The target is the protease inhibitor Inh from Variibacter gotjawalensis.

Target sequence: MRFRYVIPALILLTACGESTMGRFTTPATPTAQPVASQDMTGRWTFSAVSGASCAMNFTSQGAEGSIKPEGGCPGEMYKSRQFIFDASGLIIRDHTAAPLAQLRSAGSNRFEGQAGAQAVSLSR

Starting minibinder sequence: QEVELFKRFLMREYGMMEEDAEILAEAFLGAYKKGTYRPADYGPEMAKMPKYYKQFLEELKNQ

All structures and outcomes described here are model predictions, untested by experiment.

The first mutant changes binder aspartate 20 to glutamate in helix 2, where Asp20 hydrogen-bonds to target His95. For this variant, binding is predicted to be worse than for the starting design, which remains the template. No reliable pose emerges, but since the charge is conserved, the extra methylene may carry the carboxylate out of hydrogen-bonding position.

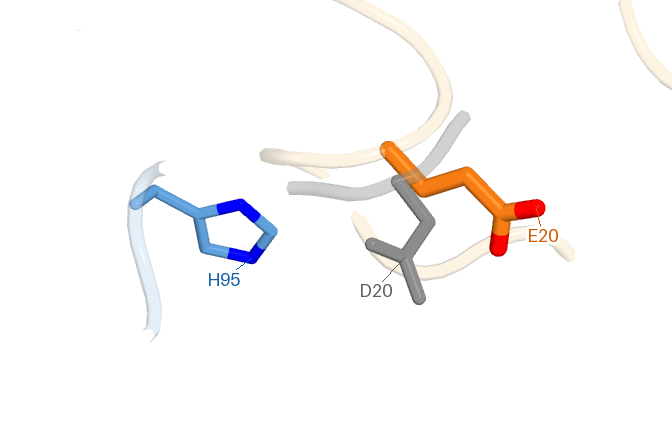
Aspartate 20 to glutamate beside target His95, with the old side chain in gray, the new one in orange and the target in blue. Only one of the repeated predictions is pictured each time, with dashes for its possible hydrogen bonds; the text follows the consensus of the predictions, so the two can differ.

The next mutant alters a binder loop, changing aspartate 41 to glutamate, tyrosine 42 to asparagine and glycine 43 to leucine. Asp41 forms a backbone-to-backbone hydrogen bond with target Gly75, Tyr42 rests against target Tyr78, and Gly43 grazes target Gly75 and Glu76. By prediction, this variant may well bind far less tightly than the template. Its placement is uncertain. Losing the aromatic ring or the flexible glycine could be responsible, but the effects cannot be separated.

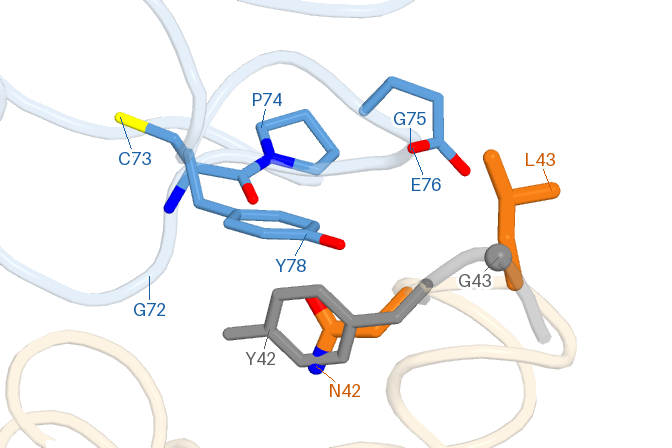
Tyrosine 42 to asparagine and glycine 43 to leucine, overlaid on the template's pose, with target Gly72 through Glu76 and Tyr78.

Aspartate 41 to leucine is then paired with glutamate 45 to glutamine. Binder Asp41 bonds to the backbone of target Gly75, while Glu45, in helix 3, forms a salt bridge with target Lys79 near the like-charged target Glu76. As a variant of the template, this is a much weaker predicted binder. The new contacts are unresolved, though neutralizing position 45 would sacrifice the salt bridge along with any repulsion, and leucine might unsettle the loop.

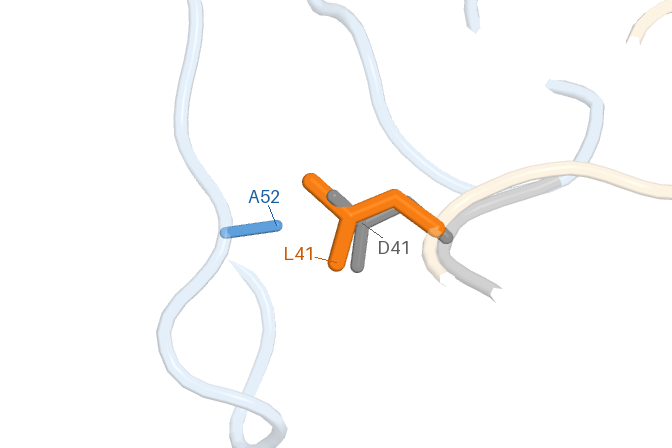
Aspartate 41 to leucine, with target Ala52.

Isoleucine 23 to valine shortens a helix 2 side chain that lies against target Tyr78, Lys79, Arg81 and His95. For this variant, the computed interface is far weaker, and the binder cannot be placed with confidence. Valine is smaller by just one carbon, which suggests that the site depends on the reach and shape of isoleucine.

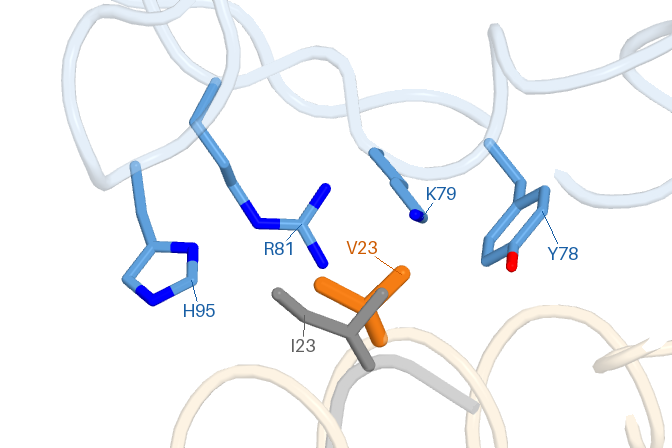
Isoleucine 23 to valine among target Tyr78, Lys79, Arg81 and His95.

Another mutant combines glutamate 19 to isoleucine with lysine 51 to glutamate. Binder Glu19, in helix 2, leans on target His95, whereas Lys51, in helix 3, has no persistent contact with the target. Taken together, the mutations may well loosen binding relative to the template, according to the model. Without a dependable pose, the contacts offer no explanation, and neither mutation can be singled out.

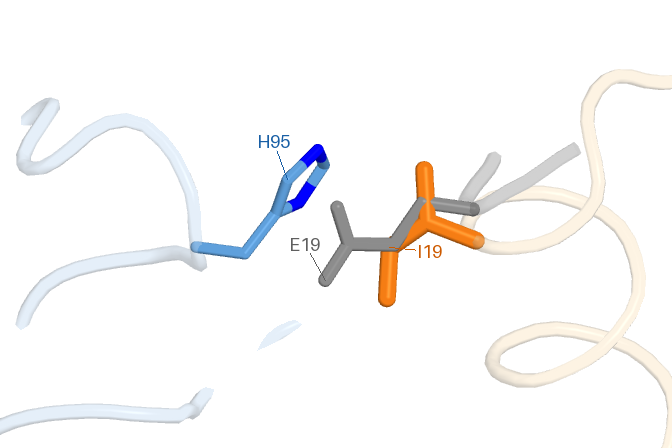
Glutamate 19 to isoleucine beside target His95.

Glutamate 45 to leucine removes the binder carboxylate that pairs with target Lys79 and lies near target Glu76. This version of the template is a weaker binder in the prediction, with no well-defined pose. The salt bridge is probably worth more than relief from the neighboring negative charge, and a hydrocarbon side chain is a poor partner for either charged residue.

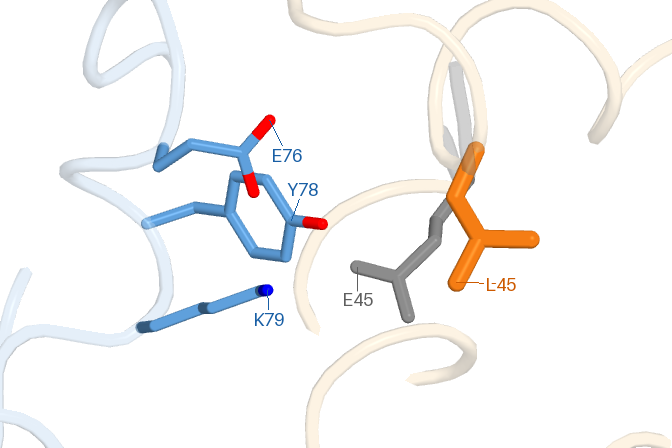
Glutamate 45 to leucine, with target Glu76, Tyr78 and Lys79.

Alanine 27 to leucine enlarges a helix 2 residue that sits against target Tyr78. For the leucine variant, modelled binding is far worse. Its contacts cannot be assigned, but the likely cause is crowding: a methyl group lets the helix approach the target closely, whereas leucine would hold it away.

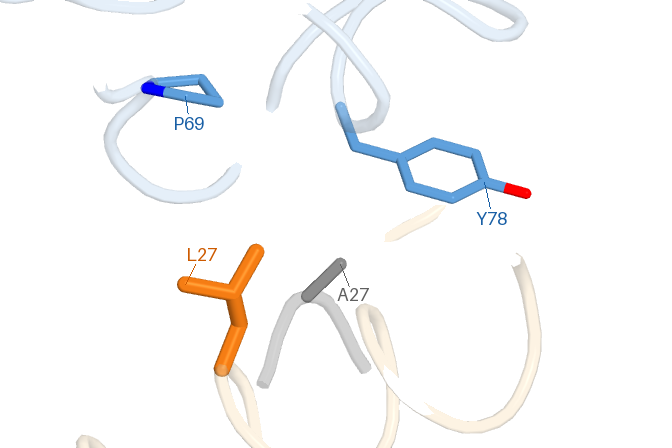
Alanine 27 to leucine, with target Pro69 and Tyr78.

Glutamate 19 to arginine comes next, together with isoleucine 23 to tyrosine. Both original binder residues touch target His95, and Ile23 also meets target Tyr78, Lys79 and Arg81. The double mutant is expected to bind much less tightly than the template, and its orientation is unresolved. Tyrosine may be too bulky for the space that isoleucine fills, and arginine may be repelled by the basic target residues nearby.

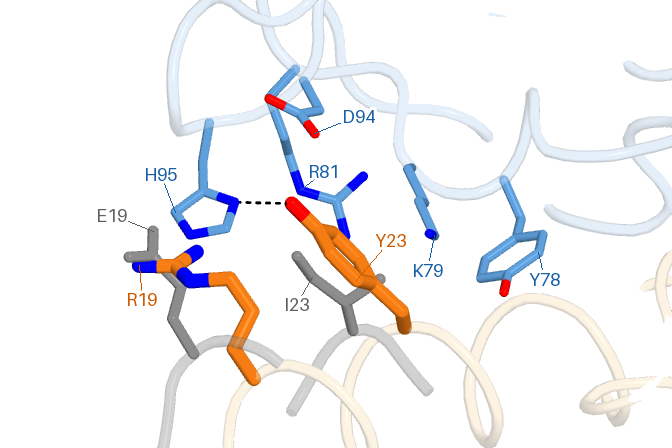
Isoleucine 23 to tyrosine and glutamate 19 to arginine, with target Tyr78, Lys79, Arg81, Asp94 and His95.

The same binder positions, which share the surface around target His95, then receive glutamate 19 to asparagine and isoleucine 23 to valine. The result is a far weaker predicted binder than the template, again with no trustworthy pose. Because the valine mutation is very costly by itself, it could account for much of the loss.

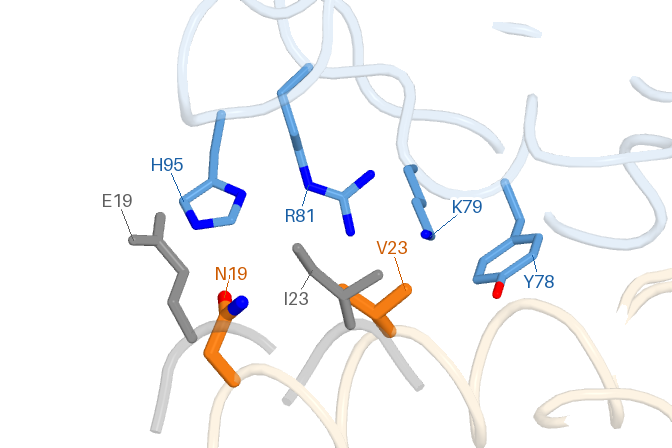
Isoleucine 23 to valine and glutamate 19 to asparagine, with target Tyr78, Lys79, Arg81 and His95.

Glutamate 19 to asparagine also appears as a single mutation, shortening and neutralizing the binder side chain that leans on target His95. For this variant, the interface is computed to be weaker. No new contacts can be established, but asparagine may offer too little nonpolar surface to the histidine ring.

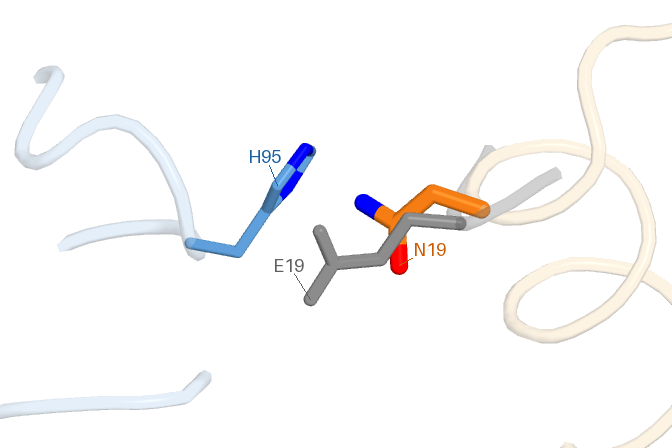
Glutamate 19 to asparagine beside target His95.

A triple mutant introduces isoleucine 23 to aspartate, alanine 27 to isoleucine and aspartate 41 to methionine. Binder Ile23 and Ala27 both contact target Tyr78, and Asp41 bonds to the backbone of target Gly75. As a set, these mutations may well leave binding far looser than the template's, the model indicates. The pose is undetermined. A charge against the aromatic ring and added bulk at position 27 are both plausible causes, and the loop mutation may contribute.

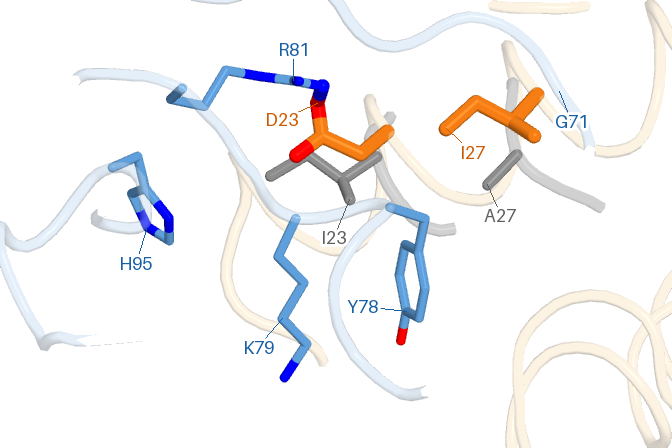
Isoleucine 23 to aspartate and alanine 27 to isoleucine, with target Gly71, Tyr78, Lys79, Arg81 and His95.

Proline 44 to tyrosine replaces a residue at the start of binder helix 3 that only brushes target Glu76. As a variant of the template, it is predicted to be a weaker binder, and it yields no reliable arrangement. Proline restricts the backbone and suits the first turn of a helix, so its value may lie in positioning the neighboring Tyr42 and Glu45.

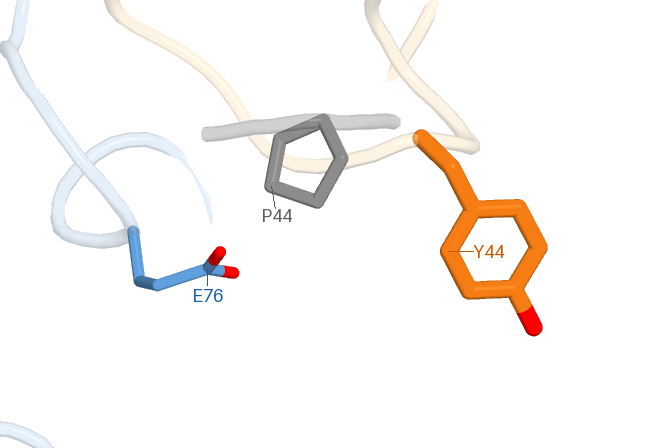
Proline 44 to tyrosine near target Glu76.

Glutamate 19 to isoleucine returns, now with alanine 47 to glutamine. In the template, still the starting design, Glu19 touches target His95 and Ala47, in helix 3, makes no lasting target contact. For this variant, predicted binding is better, and it becomes the template. Ile19 lies against His95, binder Ile23 loses its own contact with that histidine, and Gln47 finds no steady partner on the target. Isoleucine may suit the face of the ring, but it also appears in the earlier, unfavorable pairing with Glu51, so the gain cannot be assigned to it alone.

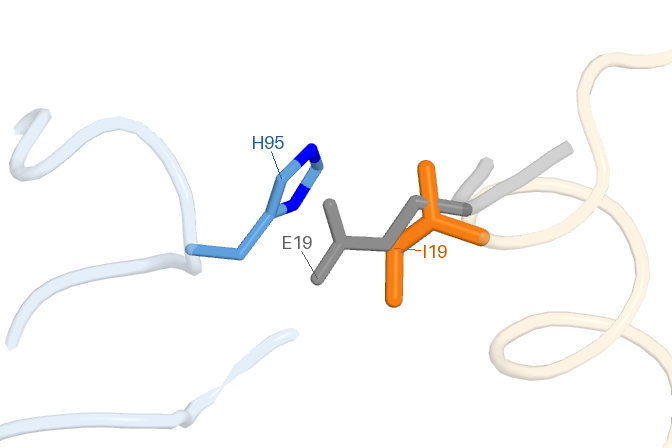
Glutamate 19 to isoleucine, with target His95.

Lysine 34 to arginine alters a helix 2 residue that makes only glancing contact with target Glu70 and Gly71. Taken alone, this mutation is predicted to make binding far tighter than the template's, and it is carried forward. Arg34 hydrogen-bonds to the backbone of Glu70. Elsewhere, binder Tyr42 and the backbone of Ala27 gain hydrogen bonds to the backbone of target Gly72, and the starting design's salt bridge between binder Glu26 and target Lys68 reappears. With the charge unchanged, the benefit probably comes from the longer reach and additional donors of the guanidinium group. These suit the exposed carbonyls of a glycine-rich loop and may help seat the rest of the binder.

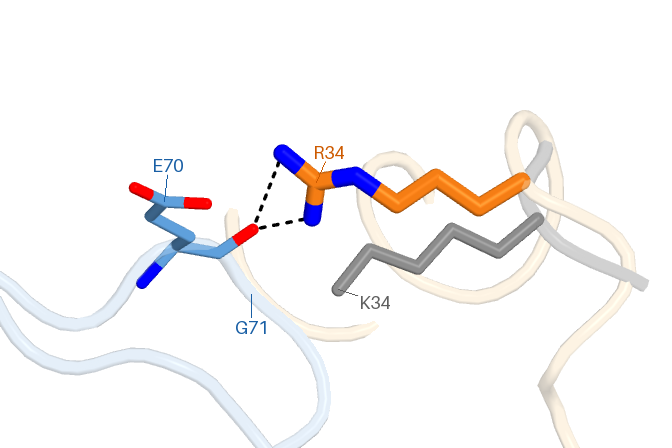
Lysine 34 to arginine, with target Glu70 and Gly71.

The following mutant changes aspartate 20 to asparagine, glutamate 26 to leucine and arginine 34 to leucine, all in helix 2. In this template, Asp20 only skims target His95, Glu26 forms salt bridges with target Lys68 and Arg81, and Arg34 bonds to the backbone of target Glu70. The variant is a much weaker binder in the model and has no settled pose. Leucine can supply neither the salt bridges nor the side-chain hydrogen bond, which likely matters, although each mutation's share is unknown.

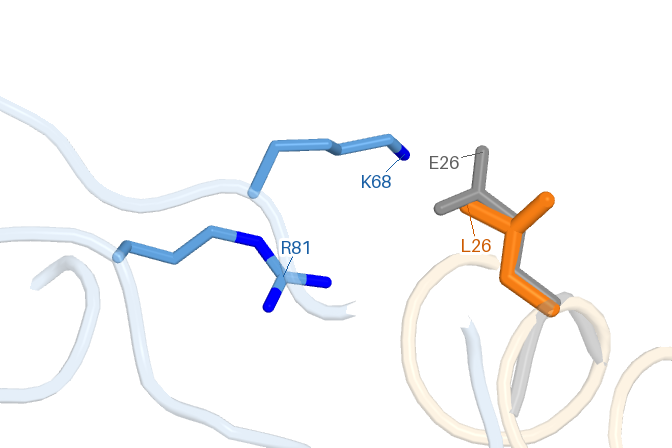
Glutamate 26 to leucine, overlaid on the template's pose, with target Lys68 and Arg81.

Isoleucine 23 to aspartate, leucine 24 to asparagine and alanine 27 to serine together make one face of helix 2 polar. The original residues all contact target Tyr78, with Ile23 also meeting target Lys79 and Ala27 bonding through its backbone to target Gly72. For this variant, the interface is predicted to be far weaker. Asp23 keeps the contacts of isoleucine and adds a salt bridge to target Arg81, but Asn24 scarcely reaches Tyr78, and Ser27 stays against the ring while losing the backbone bond. Binder Glu26 also parts from target Arg81, Tyr42 from target Pro74, and Glu45 from the like-charged target Glu76. The new ion pair apparently cannot repay the lost packing and the cost of stripping water from polar groups.

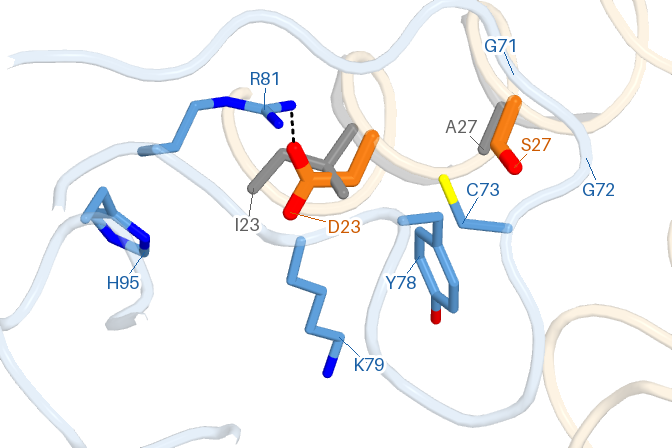
Isoleucine 23 to aspartate and alanine 27 to serine, with target Gly71 through Cys73, Tyr78, Lys79, Arg81 and His95.

Arginine 8 to glutamate and tyrosine 14 to lysine, both in helix 1, are combined with lysine 51 to glutamate in helix 3. None of these binder residues contacts the target consistently. By prediction, the variant may well bind more tightly than the template, which it replaces. The new side chains likewise lack steady target contacts, and binder Glu26 loses its salt bridge to target Arg81, so the contacts do not explain the gain. An indirect effect of net charge or helix stability is possible.

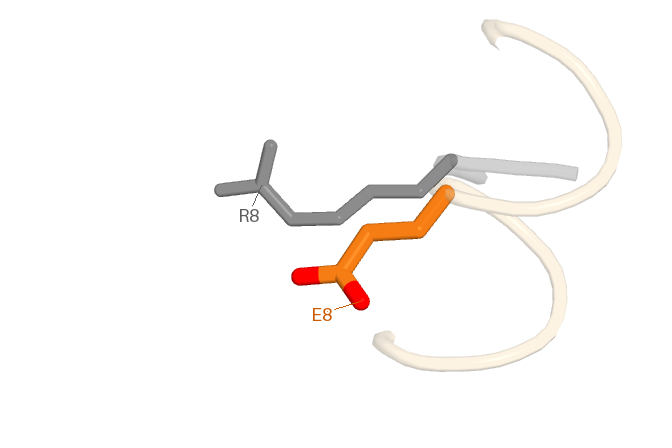
Arginine 8 to glutamate, with no target residue near enough to be drawn.

Leucine 24 to tyrosine places an aromatic ring at a helix 2 position that rests on target Tyr78. As a variant of the template, it is a far weaker predicted binder and is not retained. Tyr24 still contacts Tyr78, but binder Glu45 loses both its hydrogen bond to that tyrosine and its salt bridge with target Lys79. The larger ring probably shifts the fit enough to disengage the start of helix 3.

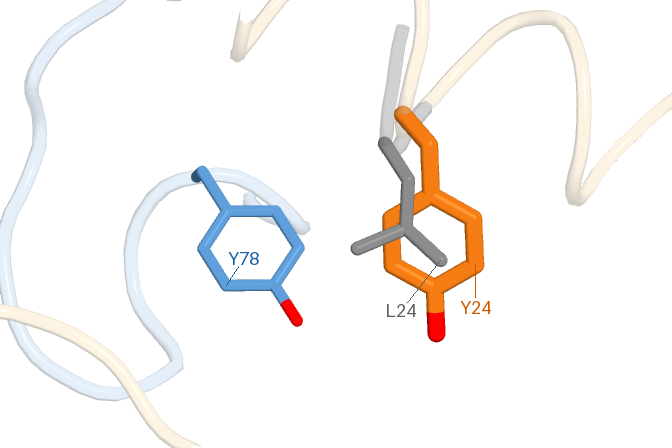
Leucine 24 to tyrosine beside target Tyr78.

The best design overall carries arginine 8 to glutamate, tyrosine 14 to lysine, glutamate 19 to isoleucine, lysine 34 to arginine, alanine 47 to glutamine and lysine 51 to glutamate. Its interface is modelled with confidence, and it is predicted to bind far better than the starting design.

Final sequence: QEVELFKEFLMREKGMMEIDAEILAEAFLGAYKRGTYRPADYGPEMQKMPEYYKQFLEELKNQ

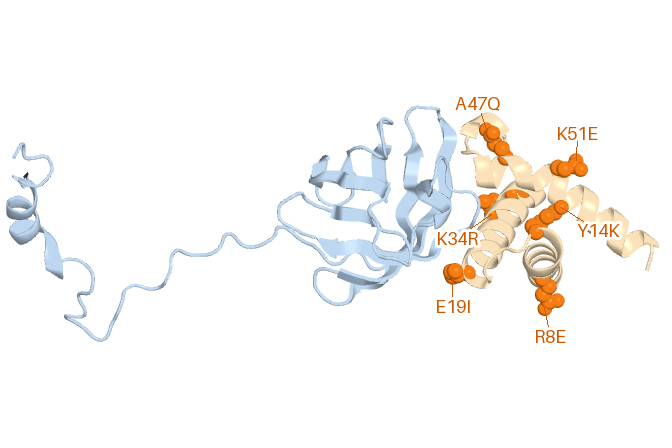
The whole final complex, with the target in pale blue, the binder in pale orange and the side chains that differ from the start as orange spheres.

The predictions favor a binder that surrounds target Tyr78 with closely fitted, largely nonpolar side chains: isoleucine at 23, leucine at 24, a small alanine at 27, tyrosine at 42 and methionine at 46, although the methionine is never varied. They also favor hydrogen bonds to the backbone of the target's glycine-rich loop, from binder Arg34 to Glu70 and Gly71, from Ala27 and Tyr42 to Gly72, and from Asp41 to Gly75. Arginine at 34 gives the clearest gain from a single mutation. At the edges, binder Glu45 engages target Tyr78 and Lys79 despite the nearby Glu76, binder Pro44 is worth keeping, and binder Ile19 covers target His95, with a benefit that remains uncertain on its own.

The same predictions argue against shortening Ile23, enlarging Leu24 or Ala27, lengthening Asp20, placing asparagine at 19 or removing the charge at 45. Combined mutations that make the face against Tyr78 polar, rebuild the loop around Tyr42 or strip the charged groups from positions 26 and 34 are also disfavored.